Fitting a minibinder to a ricin B lectin domain

A protein surface that mixes greasy side chains, exposed backbone and charges poses a chemical problem. A binder gains by covering the nonpolar parts, but each polar group it buries loses its water and needs a new partner. The target here, a ricin B lectin domain-containing protein from Streptomyces, presents such a surface to a 63-residue minibinder. Every structure and outcome below is computed, and none has been measured.

Target sequence: MGTALAGVACSAVLVATPAHAEQQYTVQSVATGRCLSGQADRTVRQGPCDANAKWMEVYRRSSTTPDMAGQMLVHVATGMCLDHNYDRTGIEPYLSPCSVDDYGQLIGMISKGGNRIRIGAADGEWRLTAWNTGSVSFELYQDSNDKQLWATI

Starting binder: RLRLHGMIGLINPDSIKSAELIKEDEDYIYEYAETESGQKVAMVTDKRTDEIYFFNPDEEFLR

The binder begins with a loop and a strand against the target. In the loop, L4 lies over the target's G108, I110, G120 and A122. In the strand, Y53 also meets target I110, I52 pairs its backbone with that of target S111, and E51 forms salt bridges with the target's K112 and R118. Each mutant is made from the best design so far and compared with it, and only improvements are kept.

The first mutant combines I8A, N12H and F54A, and predicted affinity falls sharply. The model can no longer place the binder reliably. Binder I8 normally rests against target Y59, while N12 and F54 only graze the target. The alanines remove nonpolar bulk that may support either the interface or the binder's own fold.

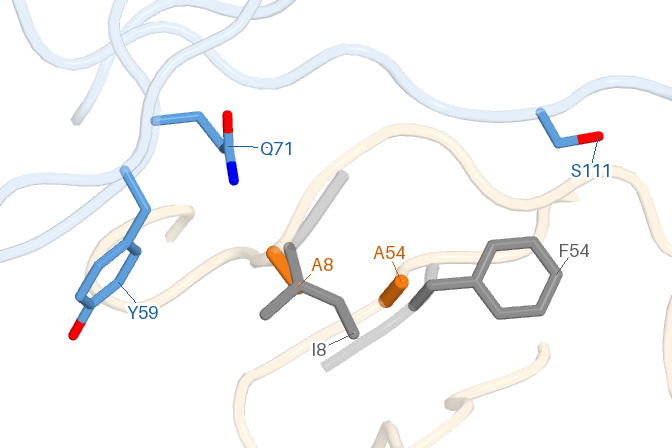
I8A and F54A near target Y59, Q71 and S111, with old side chains in gray, new ones in orange and target residues in blue. Dashes in these pictures mark polar contacts in a single prediction; the text follows the consensus of the predictions, so the two can differ.

With L4V, N12L and E51Q, the design is expected to be a much weaker binder, and no dependable pose emerges. Valine has less reach than leucine across the target's I110 patch, and glutamine lacks the charge that pairs with target K112 and R118. Any of the three substitutions could be responsible.

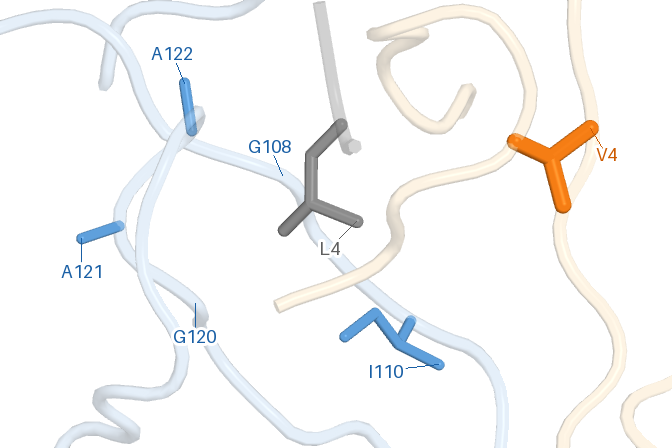
L4V laid onto the earlier pose, beside target G108, I110, G120 and A122.

Next come R1K, R3P and Y53F, and predicted affinity falls. Binder position 1 loses its contact with target E125, and position 3 no longer brushes target A122 and D123. Binder F53 still covers target I110, which hints that the trouble lies in the loop.

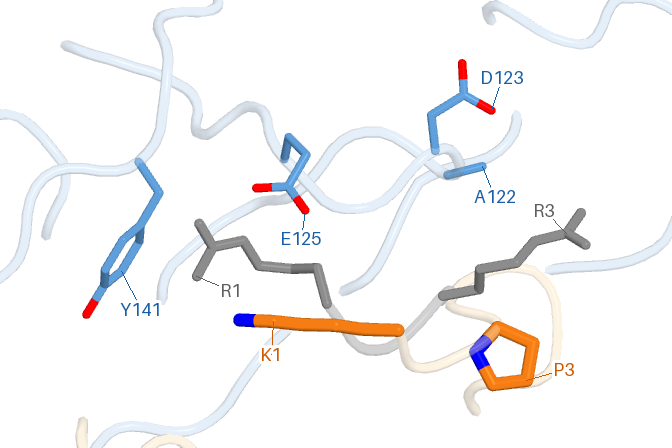
R1K and R3P near target A122, D123, E125 and Y141.

H5L with T49S is more likely to bind, by the model. Leucine keeps the histidine's contacts with target Y103 and A122 and also reaches target L106, plausibly a better match for these largely nonpolar neighbors. Binder position 49 keeps its hydrogen bond to target K112, which it makes through its backbone, although binder E51 loses its salt bridge to that lysine. Both substitutions are carried forward, with their separate contributions unknown.

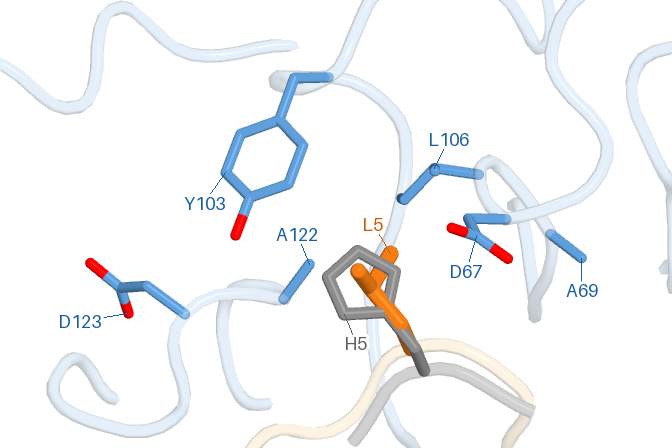
H5L among target residues including Y103, L106 and A122.

Adding N12Y and Y53L to this new design makes predicted affinity plunge, leaving no trustworthy pose. Leucine may cover target I110 less well than an aromatic ring does, or tyrosine may be too bulky where binder N12 skims target G114.

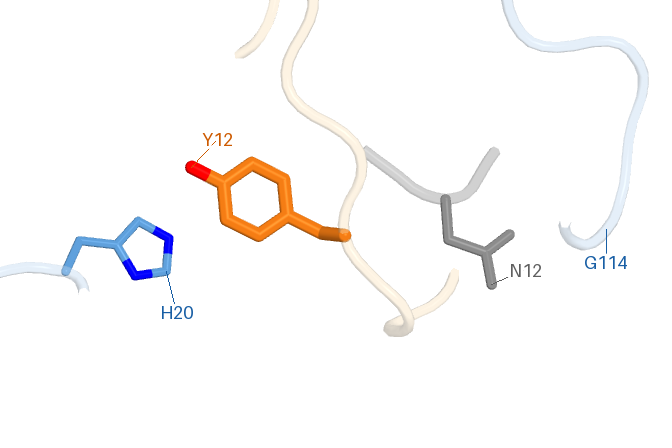
N12Y laid onto the earlier pose, near target H20 and G114.

The mutant carrying R1E and E51L is far less likely to bind, by the model, which cannot settle on a placement. In the best design so far, binder R1 lies against target G124, E125 and Y141. Glutamate there might ease repulsion from target R127, but would put an acid beside target E125. Leucine at binder position 51, meanwhile, cannot form the salt bridge to target R118.

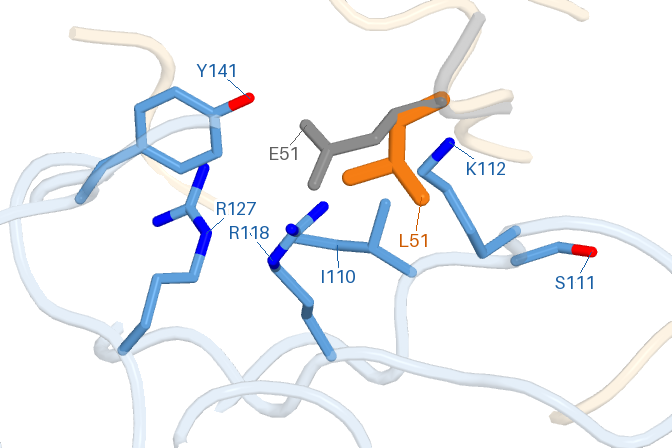
E51L laid onto the earlier pose, with target I110, K112, R118 and R127.

R3F and Y53K together are expected to give a weaker binder. Phenylalanine gives up the hydrogen bond from binder R3 to target Y103 and makes only glancing contact. The lysine still lies on target I110 but brings a positive charge near target R127. Either effect could outweigh the backbone hydrogen bonds gained further along the loop.

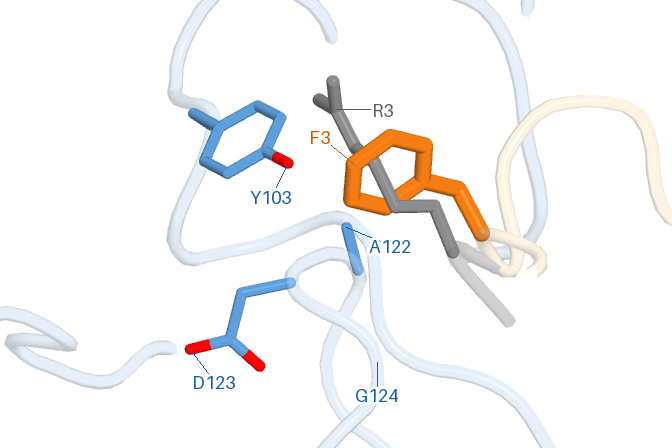
R3F beside target Y103, A122, D123 and G124.

For E51I with N56D, predicted affinity drops steeply, and the pose becomes uncertain. Isoleucine might suit target I110, but it offers no counter-charge to target R118. Binder N56 is peripheral, only just reaching target Y59 and R61, so the missing glutamate is the likelier cause.

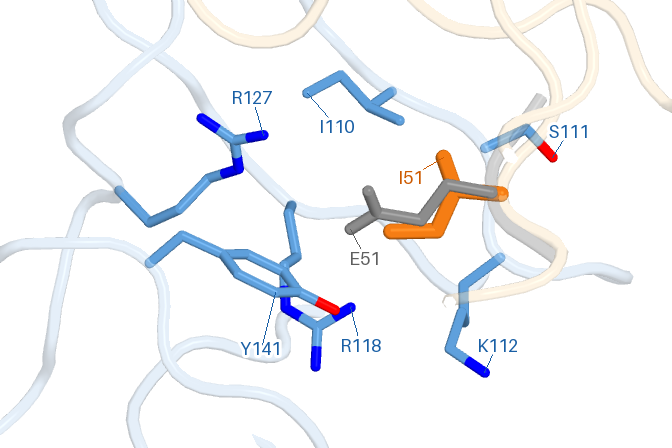
E51I laid onto the earlier pose, with target I110, K112, R118 and R127.

A mutant with R1I, S49W and E51Y is expected to be a far weaker binder. There is no reliable complex to inspect. Chemically, it replaces polar binder residues with bulky, uncharged ones beside the target's K112, R118 and E125, which could leave those charges covered but unpaired.

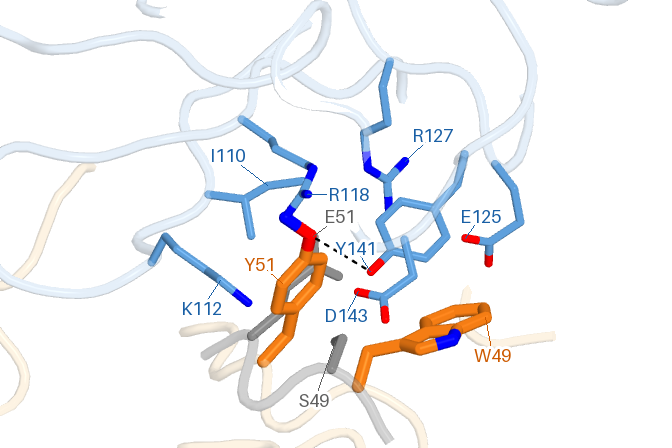
E51Y and S49W near target K112, R118, E125, R127 and Y141.

Pairing L4F with N56P sends predicted affinity far down. Binder L4 spreads over target G108, I110, G120, A122 and G124, but phenylalanine keeps only the G124 contact and loses the backbone hydrogen bond to target A122. The ring may fit poorly, and proline could also distort the binder just past its strand.

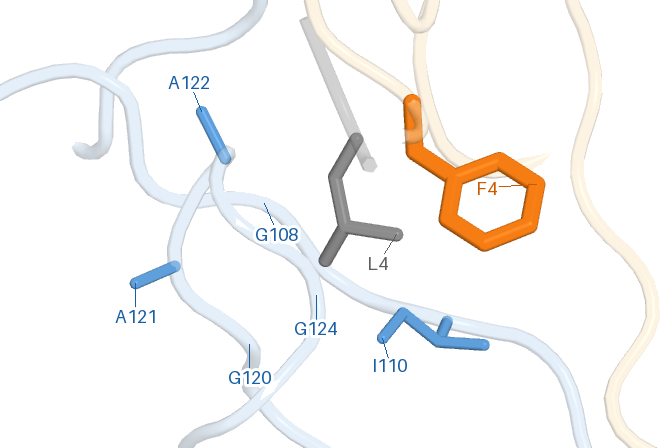
L4F with target G108, I110, G120, A122 and G124.

R3A and L10M make the design less likely to bind, by the model. Methionine preserves leucine's packing against target Y25 and M109 and adds a backbone hydrogen bond to target E57. Alanine loses the hydrogen bond to target Y103, making it the more obvious suspect, though the pair is not separated.

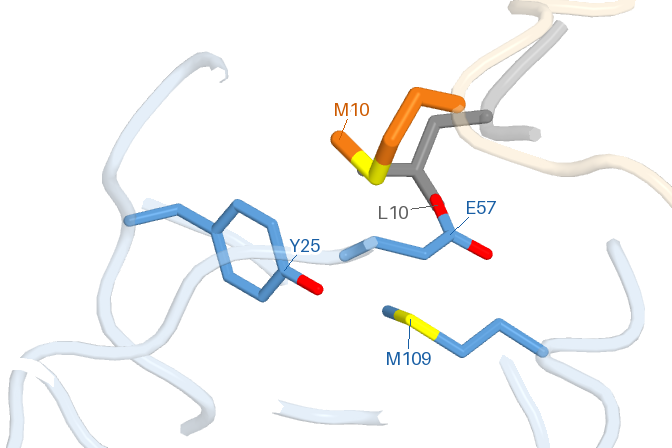
L10M beside target Y25, E57 and M109.

With L4K and Y53N, predicted affinity falls a long way. The lysine leaves the nonpolar patch for a salt bridge with target D123, and the asparagine hardly reaches target I110. The binder shifts position, and its L5 comes off target Y103. The new charge pair appears to be poor compensation for the lost packing and backbone bonding.

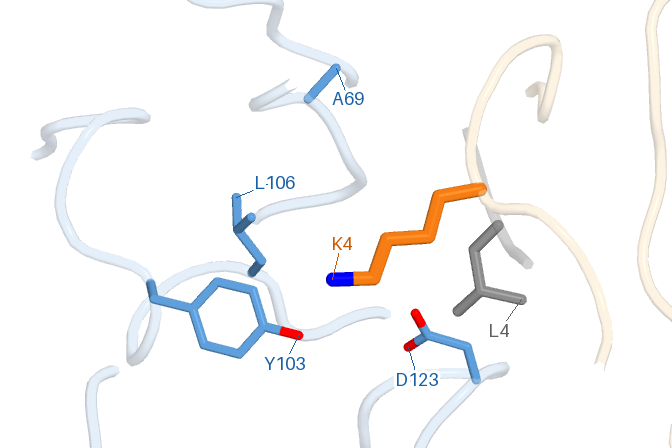
L4K with the old binder laid onto the new pose, near target A69, Y103, L106 and D123.

I52Q and N56D leave predicted affinity about where it is. Binder position 52 holds target S111 through its backbone, which glutamine can do as well as isoleucine. Binder D56 and E59 both gain salt bridges to target R61, perhaps too exposed to water to add much. Neither substitution is kept, but the apparent tolerance of N56D points further toward E51I as the problem in their earlier pairing.

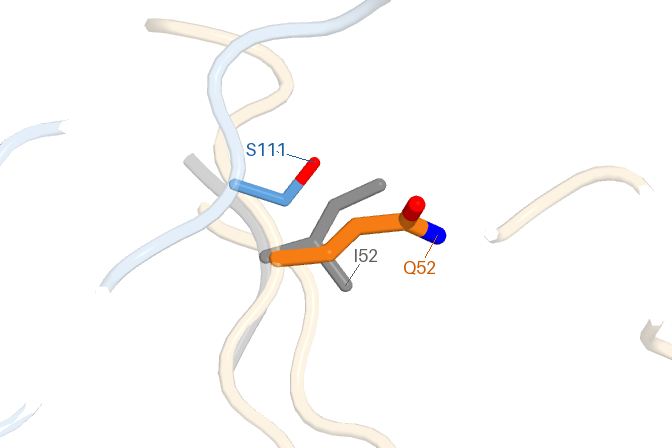
I52Q next to target S111.

The combination of L2F, L4F and G9Y is expected to be a weaker binder. This time binder F4 keeps most of leucine's contacts and the backbone bond to target A122, though it loses target G108. Binder F2 only skims target G124, and binder Y9 reaches target H20 and A21. These contacts do not clearly explain the decline.

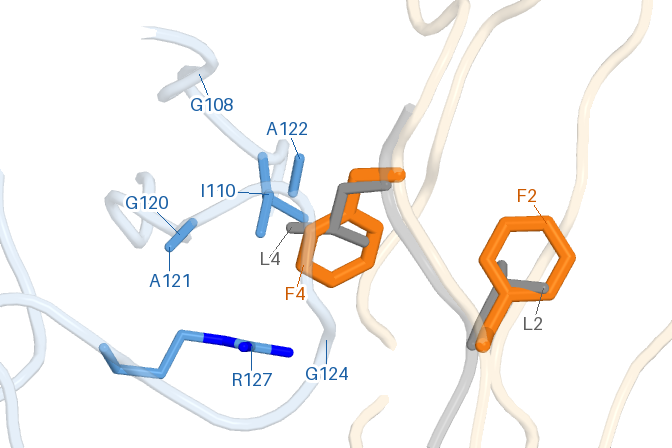
L4F and L2F near target I110, G120, A122, G124 and R127.

With L4I, G9P and Y53F, predicted affinity rises. Isoleucine sits over target G120, A121 and A122 and retains the backbone bond, while phenylalanine stays on target I110. Proline packs against target E57 and Y59, where glycine offered little. Nearby, binder M7 and L10 gain backbone hydrogen bonds to target Q71 and E57, respectively. Proline may stiffen the loop in a useful shape, but no mutant isolates it. All three substitutions join the best design so far.

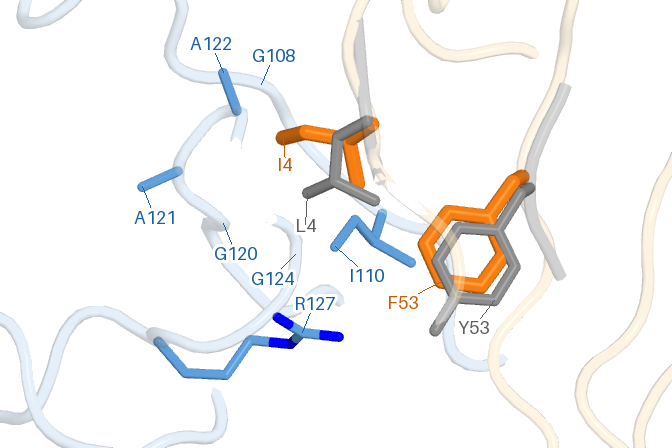
L4I and Y53F with target I110, G120, A121, A122 and R127.

R1K and P13S, made on that background, leave the design much less likely to bind, by the model. Lysine fails to reproduce arginine's packing against target G124 and Y141, and serine loses proline's contact with target S111. The backbone bond from binder I4 to target A122 also disappears, suggesting that the loop loosens beyond the altered positions.

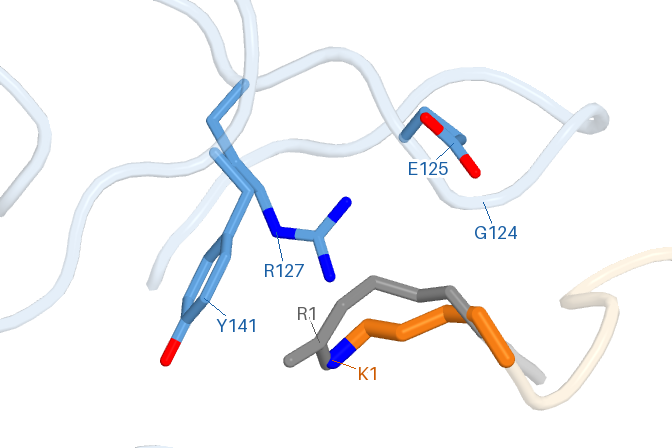
R1K beside target G124, E125, R127 and Y141.

L5F together with G6K is expected to make a much weaker binder. The pose moves, with binder position 5 leaving target Y103 and A122, and position 6 losing its backbone hydrogen bond to target A69. The ring may be too large, or the loop may need a bend that glycine adopts more easily than lysine.

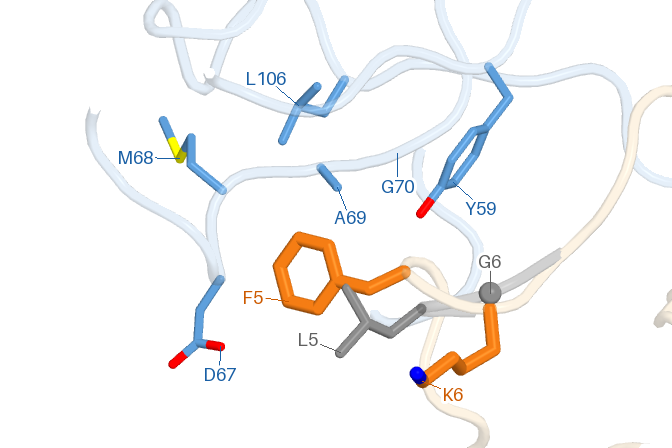
L5F and G6K with the old binder laid onto the new pose, near target Y59, D67, A69 and L106.

The best design overall carries L4I, H5L, G9P, T49S and Y53F. It is expected to be a far stronger binder than the starting design, and its interface is predicted with confidence.

Final binder: RLRILGMIPLINPDSIKSAELIKEDEDYIYEYAETESGQKVAMVTDKRSDEIFFFNPDEEFLR

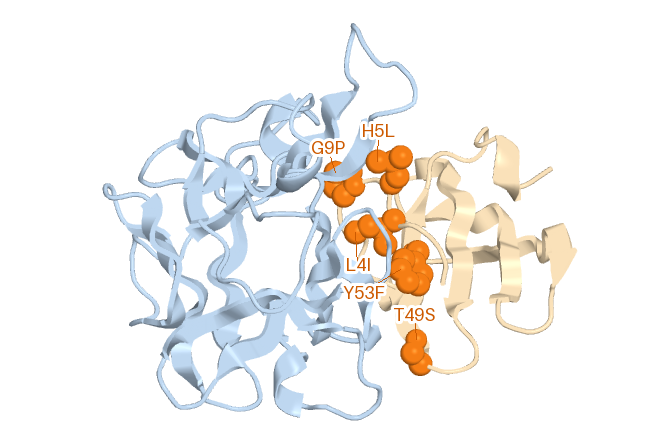
The final complex, with the target in pale blue, the binder in pale orange and side chains that differ from the start as orange spheres.

The predictions favor a binder loop that lays its backbone along the target's A122, A69, Q71 and E57 and covers the surrounding surface with medium-sized nonpolar side chains. On the binder, that means isoleucine or leucine at 4 and leucine at 5, followed by G6, M7, I8, P9 and L10. They also favor arginine at binder positions 1 and 3, for packing on target Y141 and hydrogen bonding to target Y103. In the strand, they favor glutamate at 51, facing target R118 and R127, and an aromatic ring at 53 on target I110. Binder positions 49 and 52 bond through their backbones and appear more forgiving.

Because the substitutions come in groups, the warnings are inferences. The predictions disfavor lysine or phenylalanine at binder position 4, added bulk at 5 and 6, and nonaromatic residues at 53. Every mutant that replaces binder N12 loses a reliable pose, although its slight contact does not explain why. The same happens whenever binder E51 loses its negative charge, so the predictions favor keeping an acid opposite the target's basic patch.